Nanobody side chains at the surface of cytochrome c-552

The target is cytochrome c-552 from Deinococci: MRHKGWAYALAILGLGLSFAQTGQALYGQFCASCHQTNGQGLPKTFPPLAGHVQEILAQKDGRTYLMDVVLFGLQGAIQVKGQAYNGVMPAWGPQLKDDQIAAILNYLAQAFGNKPPKGFKPYTAAEVAKERAKKLTPDKVYALRKALKL

The starting binder is a 124-residue nanobody: QVQLVESGGGLVQAGGSLRLSCAASRRTLSIYSMAWFRQAPGKEREFVAKIRWSDGSTTYGDSVKGRFTISRDKGKNTVYLQMDSLKPEDTAVYYCAATVFIRFRGGIVPRLYWGQGTQVTVSS

The two are predicted to dock like this:
Amino acid sequence: MRHKGWAYALAILGLGLSFAQTGQALYGQFCASCHQTNGQGLPKTFPPLAGHVQEILAQKDGRTYLMDVVLFGLQGAIQVKGQAYNGVMPAWGPQLKDDQIAAILNYLAQAFGNKPPKGFKPYTAAEVAKERAKKLTPDKVYALRKALKL
Amino acid sequence: QVQLVESGGGLVQAGGSLRLSCAASRRTLSIYSMAWFRQAPGKEREFVAKIRWSDGSTTYGDSVKGRFTISRDKGKNTVYLQMDSLKPEDTAVYYCAATVFIRFRGGIVPRLYWGQGTQVTVSS
């Protein structure tokens, strides 16, 4: 009879870990082929996420921009940590559900040594759904990138 | 599954030339880009060159600029690396890499594939 409280505690911990592992597993499935499992990318080919996601999230519109890259893709020449990249990040919106995209974004915010900014709140499926409805093009996402102080 | 097969490696004298090839095994592939990387013993893998499949635009690593030329044959799904003015420092295993669009859940997603590598040895 005294053991029922322990079962609830384990279930709560299991649910709390499920979001982090789900985002990590989705990253491994869809992102790591290019950005690598350690988030370091490949020189001149795929930009690092390690140490860069936190730079993005520190910007005023960075939260929205990061979501837009995953939803709608990105193309055009950018600078990441002093290195030039000029490739295509395809849109993942058509292949992933809103909660899956939120899980990936929440993983990125704290993975690879990234530290989320003060006051960071987790992405939600509802937030992703609202942004998805904007149907931005990769060129529009590129313009948002260029407006950031990166 | 995409398989990349490198060929053309071998032993060459300093100042000489060598041409590497890398063929992708599946003819229905939608290649976005192909690249060459190299790894010398005890060193990290180094970027050599990249070519975008659609328009042929190229990028080179600083250590090979002006000496190496990347090219492609779209009909054969093959990328080439012409290596001129070779130096002993170019000695490495050379790896082909390809970013390929594949079908997934009714959409198109990119995947990165690696070849097994081919040895290039430049003697002084």
């Amino acid at each position: 009879m005294r053991h029922k409280g322990w079962a609830y505690a384990l279930a709560i911990l299991g649910l709390g870990l499920s979001f982090a592992q789900t985002g990590q597993a989705l990253y491994g499935q869809f992102c790591a082929s290019c950005h690598q499992t350690n988030g370091q990318g490949l020189p001149k080919t795929f930009p690092p996420l390690a140490g860069h996601v936190q730079e993005i999230l520190a910007q005023k519109d960075g939260r929205t921009y990061l979501m837009d890259v995953v939803l709608f893709g990105l193309q055009g020449a950018i600078q990441v940590k002093g290195q030039a990249y000029n490739g295509v990040m395809p849109a993942w919106g058509p292949q992933l559900k809103d909660d899956q995209i939120a899980a990936i974004l929440n993983y990125l915010a704290q993975a690879f040594g990234n530290k989320p900014p003060k006051g960071f709140k987790p992405y939600t499926a509802a937030e992703v759904a609202k942004e998805r409805a904007k149907k931005l093009t990769p060129d529009k996402v590129y313009a948002l990138r260029k407006a950031l102080k990166l | 599954q995409v398989q990349l097969v490198e060929s053309g490696g071998g032993l060459v004298q300093a100042g000489g030339s060598l041409r590497l090839s890398c063929a992708a095994s599946r003819r229905t592939l939608s290649i976005y880009s192909m690249a060459w990387f190299r790894q010398a013993p005890g060193k990290e893998r180094e970027f050599v060159a990249k070519i975008r499949w659609s328009d042929g635009s190229t990028t080179y690593g600083d250590s090979v600029k002006g000496r190496f030329t990347i090219s492609r044959d779209k009909g054969k799904n093959t990328v080439y690396l012409q290596m001129d003015s070779l130096k002993p420092e170019d000695t490495a295993v050379y790896y082909c890499a390809a970013t390929v669009f594949i079908r997934f859940r009714g959409g198109i997603v990119p995947r990165l594939y690696w070849g097994q590598g081919t040895q290039v040895t430049v003697s002084s």

The site combines helical target residues (Gln29, Phe30, Ser33, Cys34, Gln95) with loops spanning Leu42 to Phe46 and Asn86 to Trp92. At the outset, the binder's framework and CDR2 meet the first loop, CDR1 meets the second, and CDR3 reaches across both loops and the helices. Numbering is sequential along each chain, with no antibody scheme.

All structures here are predicted, and every verdict on binding is computed from them rather than measured. Each design is made from, and compared with, the best so far, called the incumbent.

1. Lys50 to Arg, in CDR2, gives lower predicted affinity than the starting design. The lysine donates a hydrogen bond to the backbone of target Lys44 and rests against Thr45, whereas the variant cannot be placed reliably. Arginine keeps the charge, so its broader guanidinium group may be the difficulty.

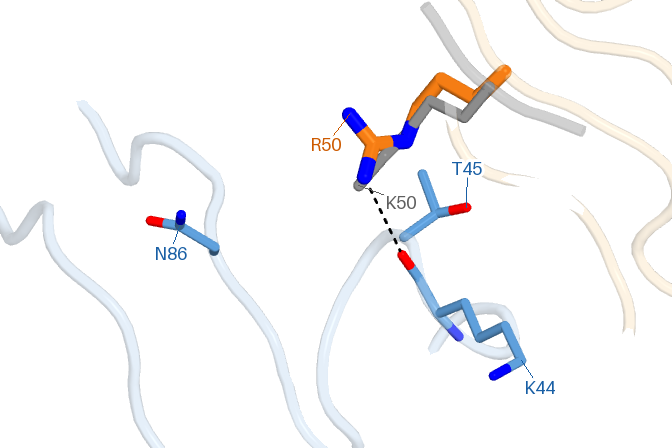
Lys50 to Arg, with the old side chain gray, the new one orange, and target Lys44, Thr45 and Asn86 blue. These views use one predicted model apiece and draw its polar contacts as dashes; a bond that most other predictions lack is treated as absent in the text.

2. In this model, Thr99 to Val with Gly107 to Ala, both in CDR3, appears to leave the nanobody worse at binding. Thr99 lies against target Phe46, and Gly107 grazes target Gln95. Both changes add modest hydrophobicity, but the variant has no dependable pose, and neither can be blamed alone.

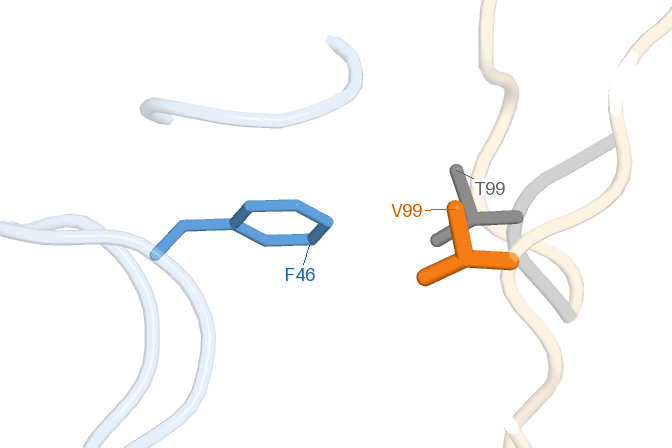
Thr99 to Val beside target Phe46.

3. The design pairing Lys50 to Arg with Leu112 to Val binds less favorably than the incumbent in the modelled complex. Leu112, in CDR3, hydrogen-bonds through its backbone to target Ser33 and nestles against Ser33 and Phe46. Valine has less reach, but the new pose is uncertain, and Arg50 is already unfavorable by itself.

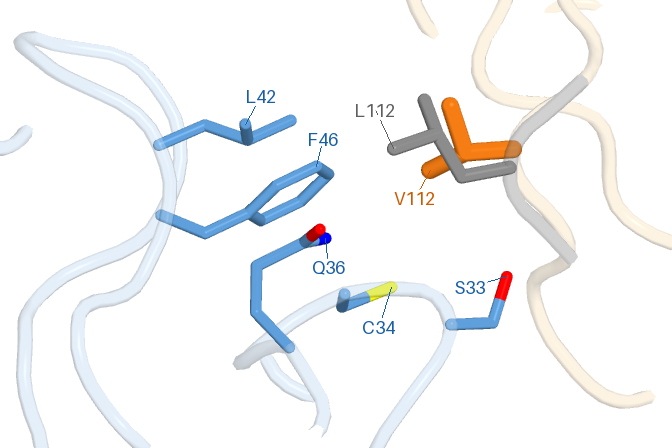
Leu112 to Val among target Ser33, Cys34, Gln36, Leu42 and Phe46.

4. Lys50 to Arg with Leu112 to Asp is predicted to disfavor binding strongly. No convincing arrangement emerges. The setback exceeds that of Arg50 alone, which implicates the aspartate, plausibly because a carboxylate is costly to strip of water beside target Phe46.

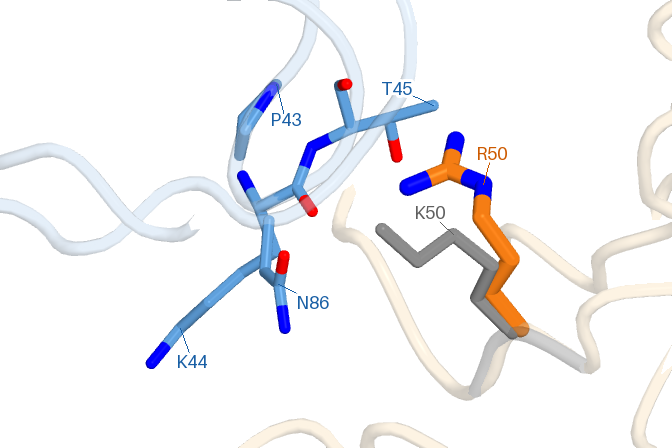
Lys50 to Arg, overlaid on the earlier pose, near target Pro43, Lys44, Thr45 and Asn86.

5. Ile108 to Thr with Leu112 to Ser gives far lower predicted affinity, so the starting design remains the incumbent. Ile108 only brushes target Gln95, while Leu112 sits against target Ser33 and Phe46. Both CDR3 side chains become smaller and polar, and the variant cannot be positioned with confidence. Losing the leucine's nonpolar surface is a likely cause, though it is not isolated here.

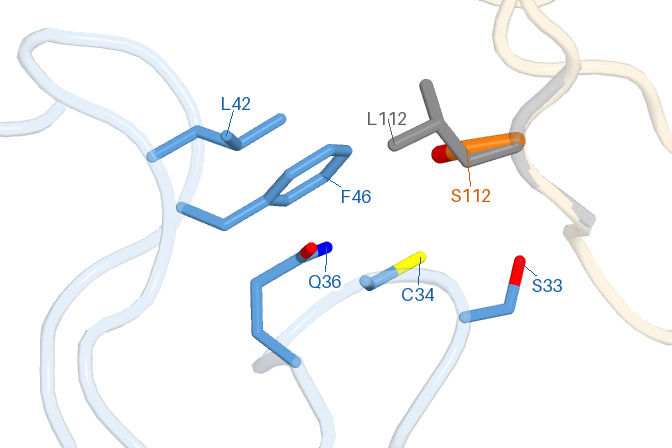
Leu112 to Ser, overlaid on the earlier pose, among target Ser33, Cys34, Leu42 and Phe46.

6. Phe104 to Tyr with Gly107 to Met appears, in this model, to make a better binder, and it becomes the incumbent. Position 104 gives up target Phe30 for a glancing contact with Gln29. Met107 lies against target Phe30 and Gln95, where glycine scarcely reached Gln95. Binder Ile108 gains a backbone hydrogen bond to target Gln95, and binder Val109 also meets Phe30, while packing is lost between binder Tyr32 and target Gly87 and between binder Leu112 and target Ser33. The flexible methionine may fill space that glycine leaves empty, but the credit belongs to the pair.

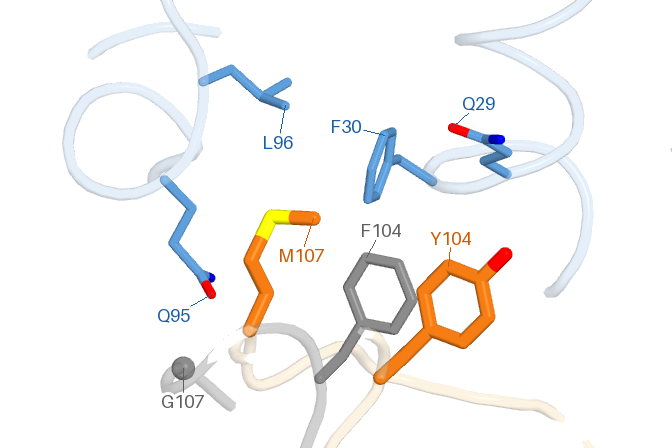
Phe104 to Tyr and Gly107 to Met, with the old binder overlaid on the new pose, near target Gln29, Phe30, Gln95 and Leu96.

7. With Lys50 to His and Arg111 to Thr, the modelled nanobody binds far less favorably than the incumbent. Lys50 and Arg111 donate hydrogen bonds to the target backbone at Lys44 and Gln29, respectively. The shorter replacements probably cannot span those gaps, although there is no trustworthy pose to check.

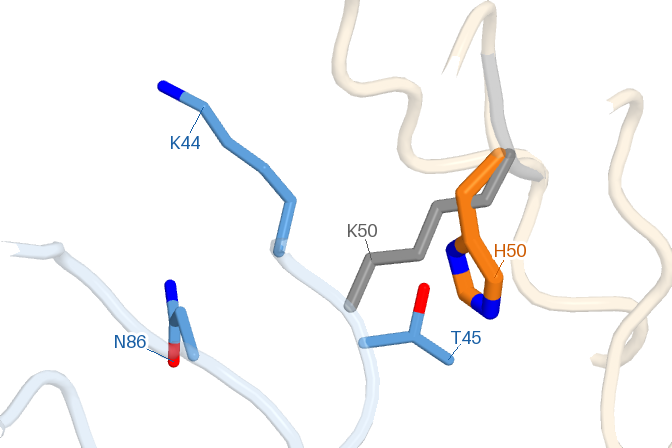
Lys50 to His, overlaid on the earlier pose, near target Lys44, Thr45 and Asn86.

8. Thr99 to Ala with Arg105 to Leu, within CDR3, favors predicted binding, and both are carried forward. Alanine keeps only a light touch on target Phe46. Arg105 skims target Gln21 and Gln29, and leucine skims Gln29 alone. These contacts do not explain the gain.

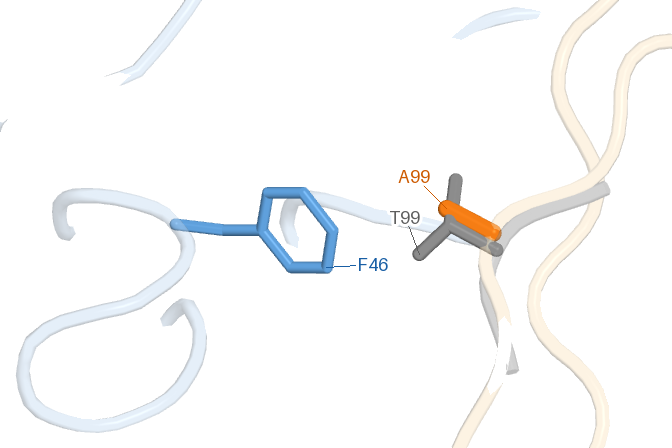
Thr99 to Ala beside target Phe46.

9. Leu105 to Ile with Pro110 to Asp has far lower computed affinity than the incumbent. Leu105 is marginal to the interface, but Pro110 sits against target Cys34, Pro90 and Trp92. The variant's placement is unresolved. A charge in that nonpolar patch seems a likelier culprit than the conservative change at 105.

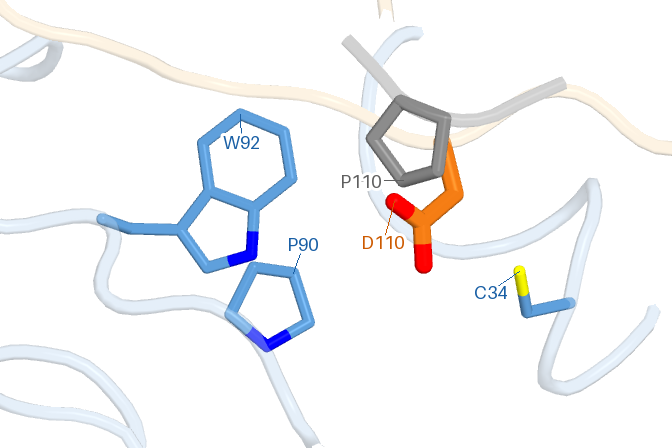
Pro110 to Asp, overlaid on the earlier pose, near target Cys34, Pro90 and Trp92.

10. Pro110 to Leu alone appears to leave the modelled nanobody worse at binding. Leucine retains target Cys34 and Pro90 but loses Trp92. That loss, or the release of proline's backbone constraint, may be costly in this incumbent.

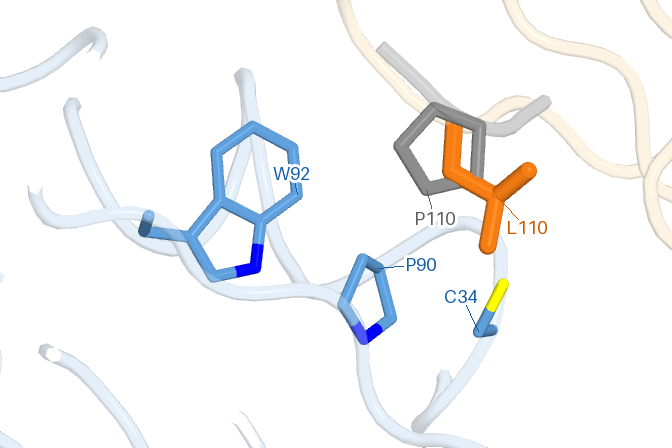
Pro110 to Leu beside target Cys34, Pro90 and Trp92.

11. In the computed complex, the design with Arg52 to Tyr and Tyr104 to Asn binds less favorably. In CDR2, position 52 trades a hydrogen bond to the backbone of target Asn86 for one to the backbone of Val88, and also leans on that valine. Tyr104 contacts target Phe30 in the current incumbent, whereas asparagine finds no lasting partner. Binder Pro110 picks up Phe30, but binder Met107 loses target Gln95, binder Val109 loses target Trp92, and binder Leu112 loses its hydrogen bond to target Ser33. This suggests a general loosening of CDR3.

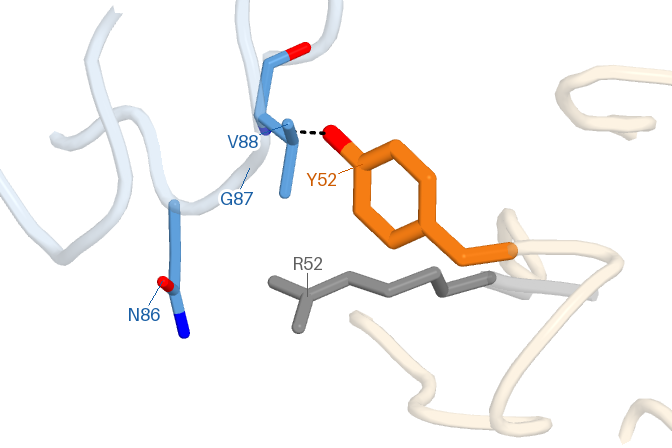
Arg52 to Tyr near target Asn86, Gly87 and Val88.

12. Tyr104 to Val on its own disfavors predicted binding. Valine does not hold target Phe30, and the contacts of binder Met107 with target Gln95 and binder Val109 with target Trp92 disappear again, although binder Phe101 gains target Pro90. Seeing the same losses with asparagine and valine suggests that the aromatic ring helps seat the neighboring stretch of CDR3.

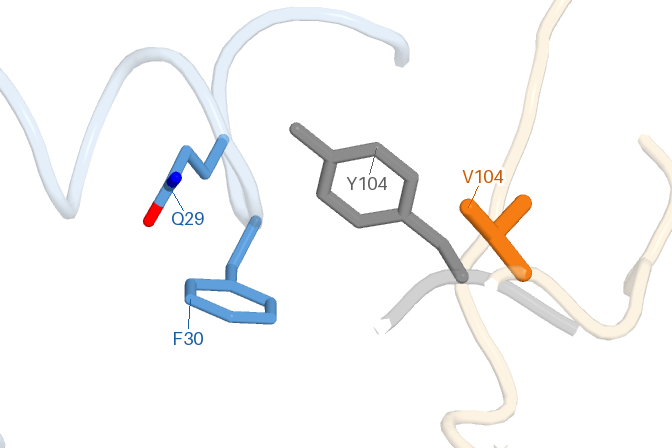
Tyr104 to Val near target Gln29 and Phe30.

13. Thr28 to Val, in CDR1, gives higher predicted affinity and joins the incumbent. Neither residue makes a persistent contact with the target, so the interface offers no direct explanation.

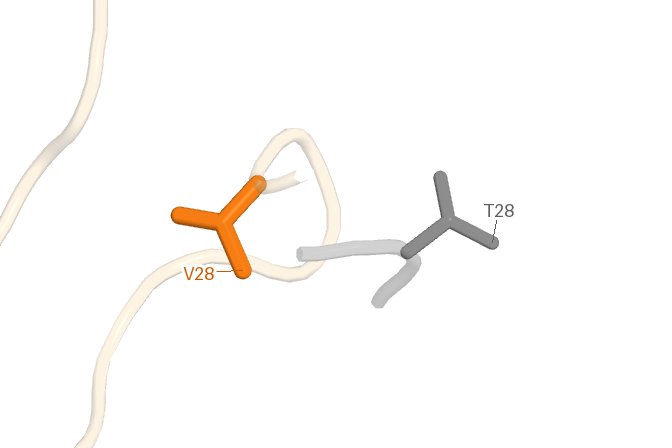
Thr28 to Val, with the old binder overlaid on the new pose and no target residue close enough to draw.

14. In this model, Tyr32 to Val with Pro110 to Leu appears to improve binding, and both are kept. In CDR1, Val32 stays against target Val88 but gives up tyrosine's hydrogen bond to its backbone. Position 110 shifts from target Trp92 to Pro90. Elsewhere, binder Arg52 gains a hydrogen bond to target Asn86, binder Phe101 meets target Pro90, and binder Leu112 again rests on target Ser33. Since Leu110 alone is unfavorable in design 10, context may matter: the smaller residue at 32 could let the loops settle differently, but Val28 is also present now, and Val32 is never tested alone.

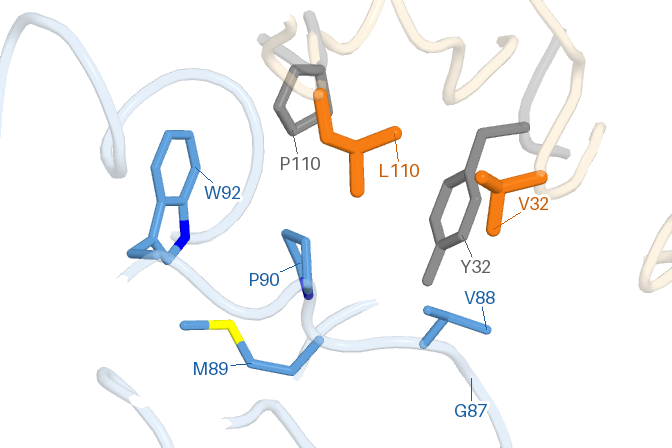
Pro110 to Leu and Tyr32 to Val along target Gly87, Val88, Met89, Pro90 and Trp92.

15. The design with Val32 to Glu and Ile108 to Gln binds less favorably than the incumbent in the modelled complex. Glu32 still touches target Val88, and Gln108 keeps the backbone hydrogen bond to target Gln95, but binder Leu112 no longer packs against target Ser33. So small a difference explains little, though a charge beside nonpolar Val88 may carry a cost.

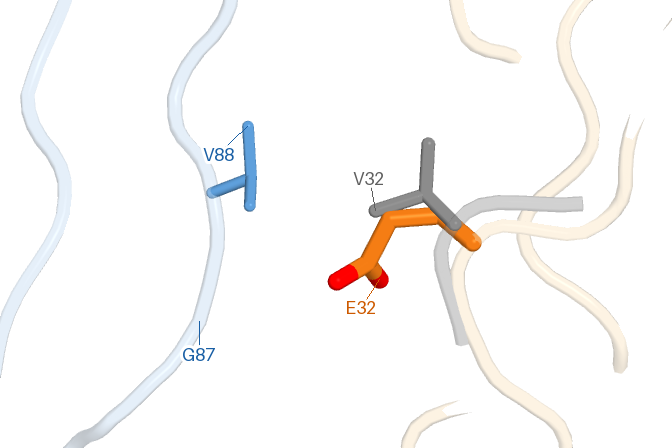
Val32 to Glu beside target Gly87 and Val88.

16. Tyr104 to Glu with Leu112 to Ala, within CDR3, is predicted to disfavor binding. Tyr104 lies against target Gln29 in this incumbent, and glutamate keeps no stable contact. Ala112 preserves the backbone hydrogen bond to target Ser33 and contact with Ser33, Cys34 and Phe46, while binder Ala99 closes on Phe46. The missing ring, alanine's smaller surface, or both could be responsible.

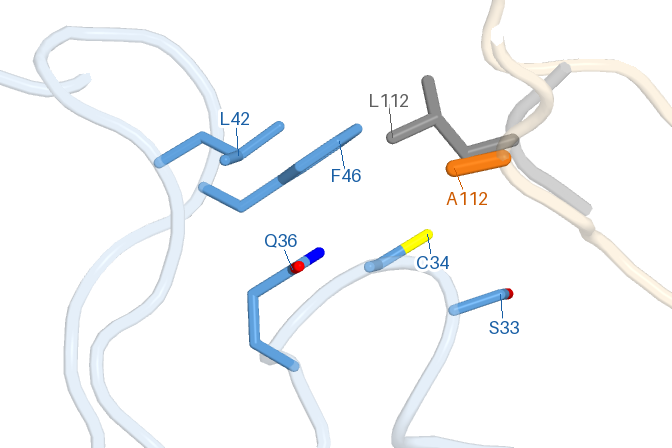
Leu112 to Ala among target Ser33, Cys34, Gln36, Leu42 and Phe46.

17. Leu112 to Tyr gives higher predicted affinity and becomes the incumbent. Tyrosine keeps leucine's backbone hydrogen bond and its contacts with target Ser33, Cys34 and Phe46, and extends to Leu42 and Thr45. Binder Tyr104 regains target Phe30, while binder Lys50 loses contact with target Thr45 and a hydrogen bond to the backbone of Asn86. The larger ring seems to fill the space between helix and loop more completely.

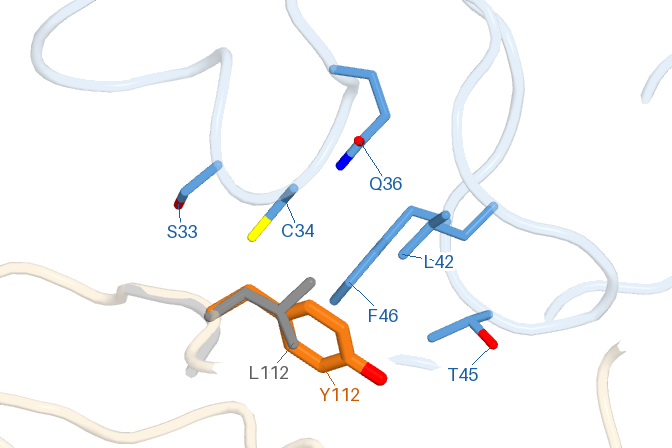
Leu112 to Tyr among target Ser33, Cys34, Gln36, Leu42, Thr45 and Phe46.

Design 17 is the best overall, with a confidently modelled interface and far better predicted binding than the start. It carries Thr28 to Val, Tyr32 to Val, Thr99 to Ala, Phe104 to Tyr, Arg105 to Leu, Gly107 to Met, Pro110 to Leu and Leu112 to Tyr.

Its sequence is: QVQLVESGGGLVQAGGSLRLSCAASRRVLSIVSMAWFRQAPGKEREFVAKIRWSDGSTTYGDSVKGRFTISRDKGKNTVYLQMDSLKPEDTAVYYCAAAVFIRYLGMIVLRYYWGQGTQVTVSS

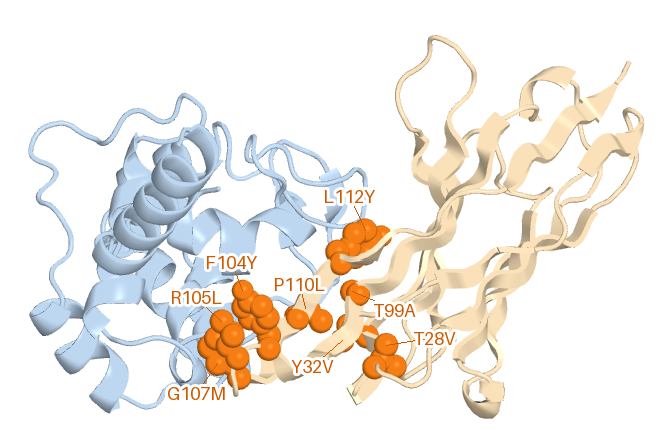
The whole final complex, with the target pale blue, the binder pale orange, and side chains that differ from the start as orange spheres.

Against this target, the predictions favor a largely nonpolar CDR3 secured by backbone hydrogen bonds from binder positions 108 and 112 to target Gln95 and Ser33. The clearest side-chain preferences are tyrosine at 112, spanning target Ser33 to the Leu42 loop, and an aromatic ring at 104 near target Phe30. Binder Met107 and Val109 add cover over Phe30, and binder Phe101 and Leu110 over target Pro90, although the leucine is favored only in combination.

Around that core, the favored design keeps valine at 32 against target Val88, and long hydrogen-bond donors, Lys50 and Arg52, reaching target Lys44 and Asn86. Binder Phe37, Phe47, Thr59 and Trp114 cover target Leu42 to Lys44, but their preferences are untested. The predictions argue against arginine at 50 and against losing the ring at 104. Less directly, since the evidence comes from paired changes, they discourage acidic residues at 32, 110 and 112, small side chains at 112, and shortening the donors at 50 and 111.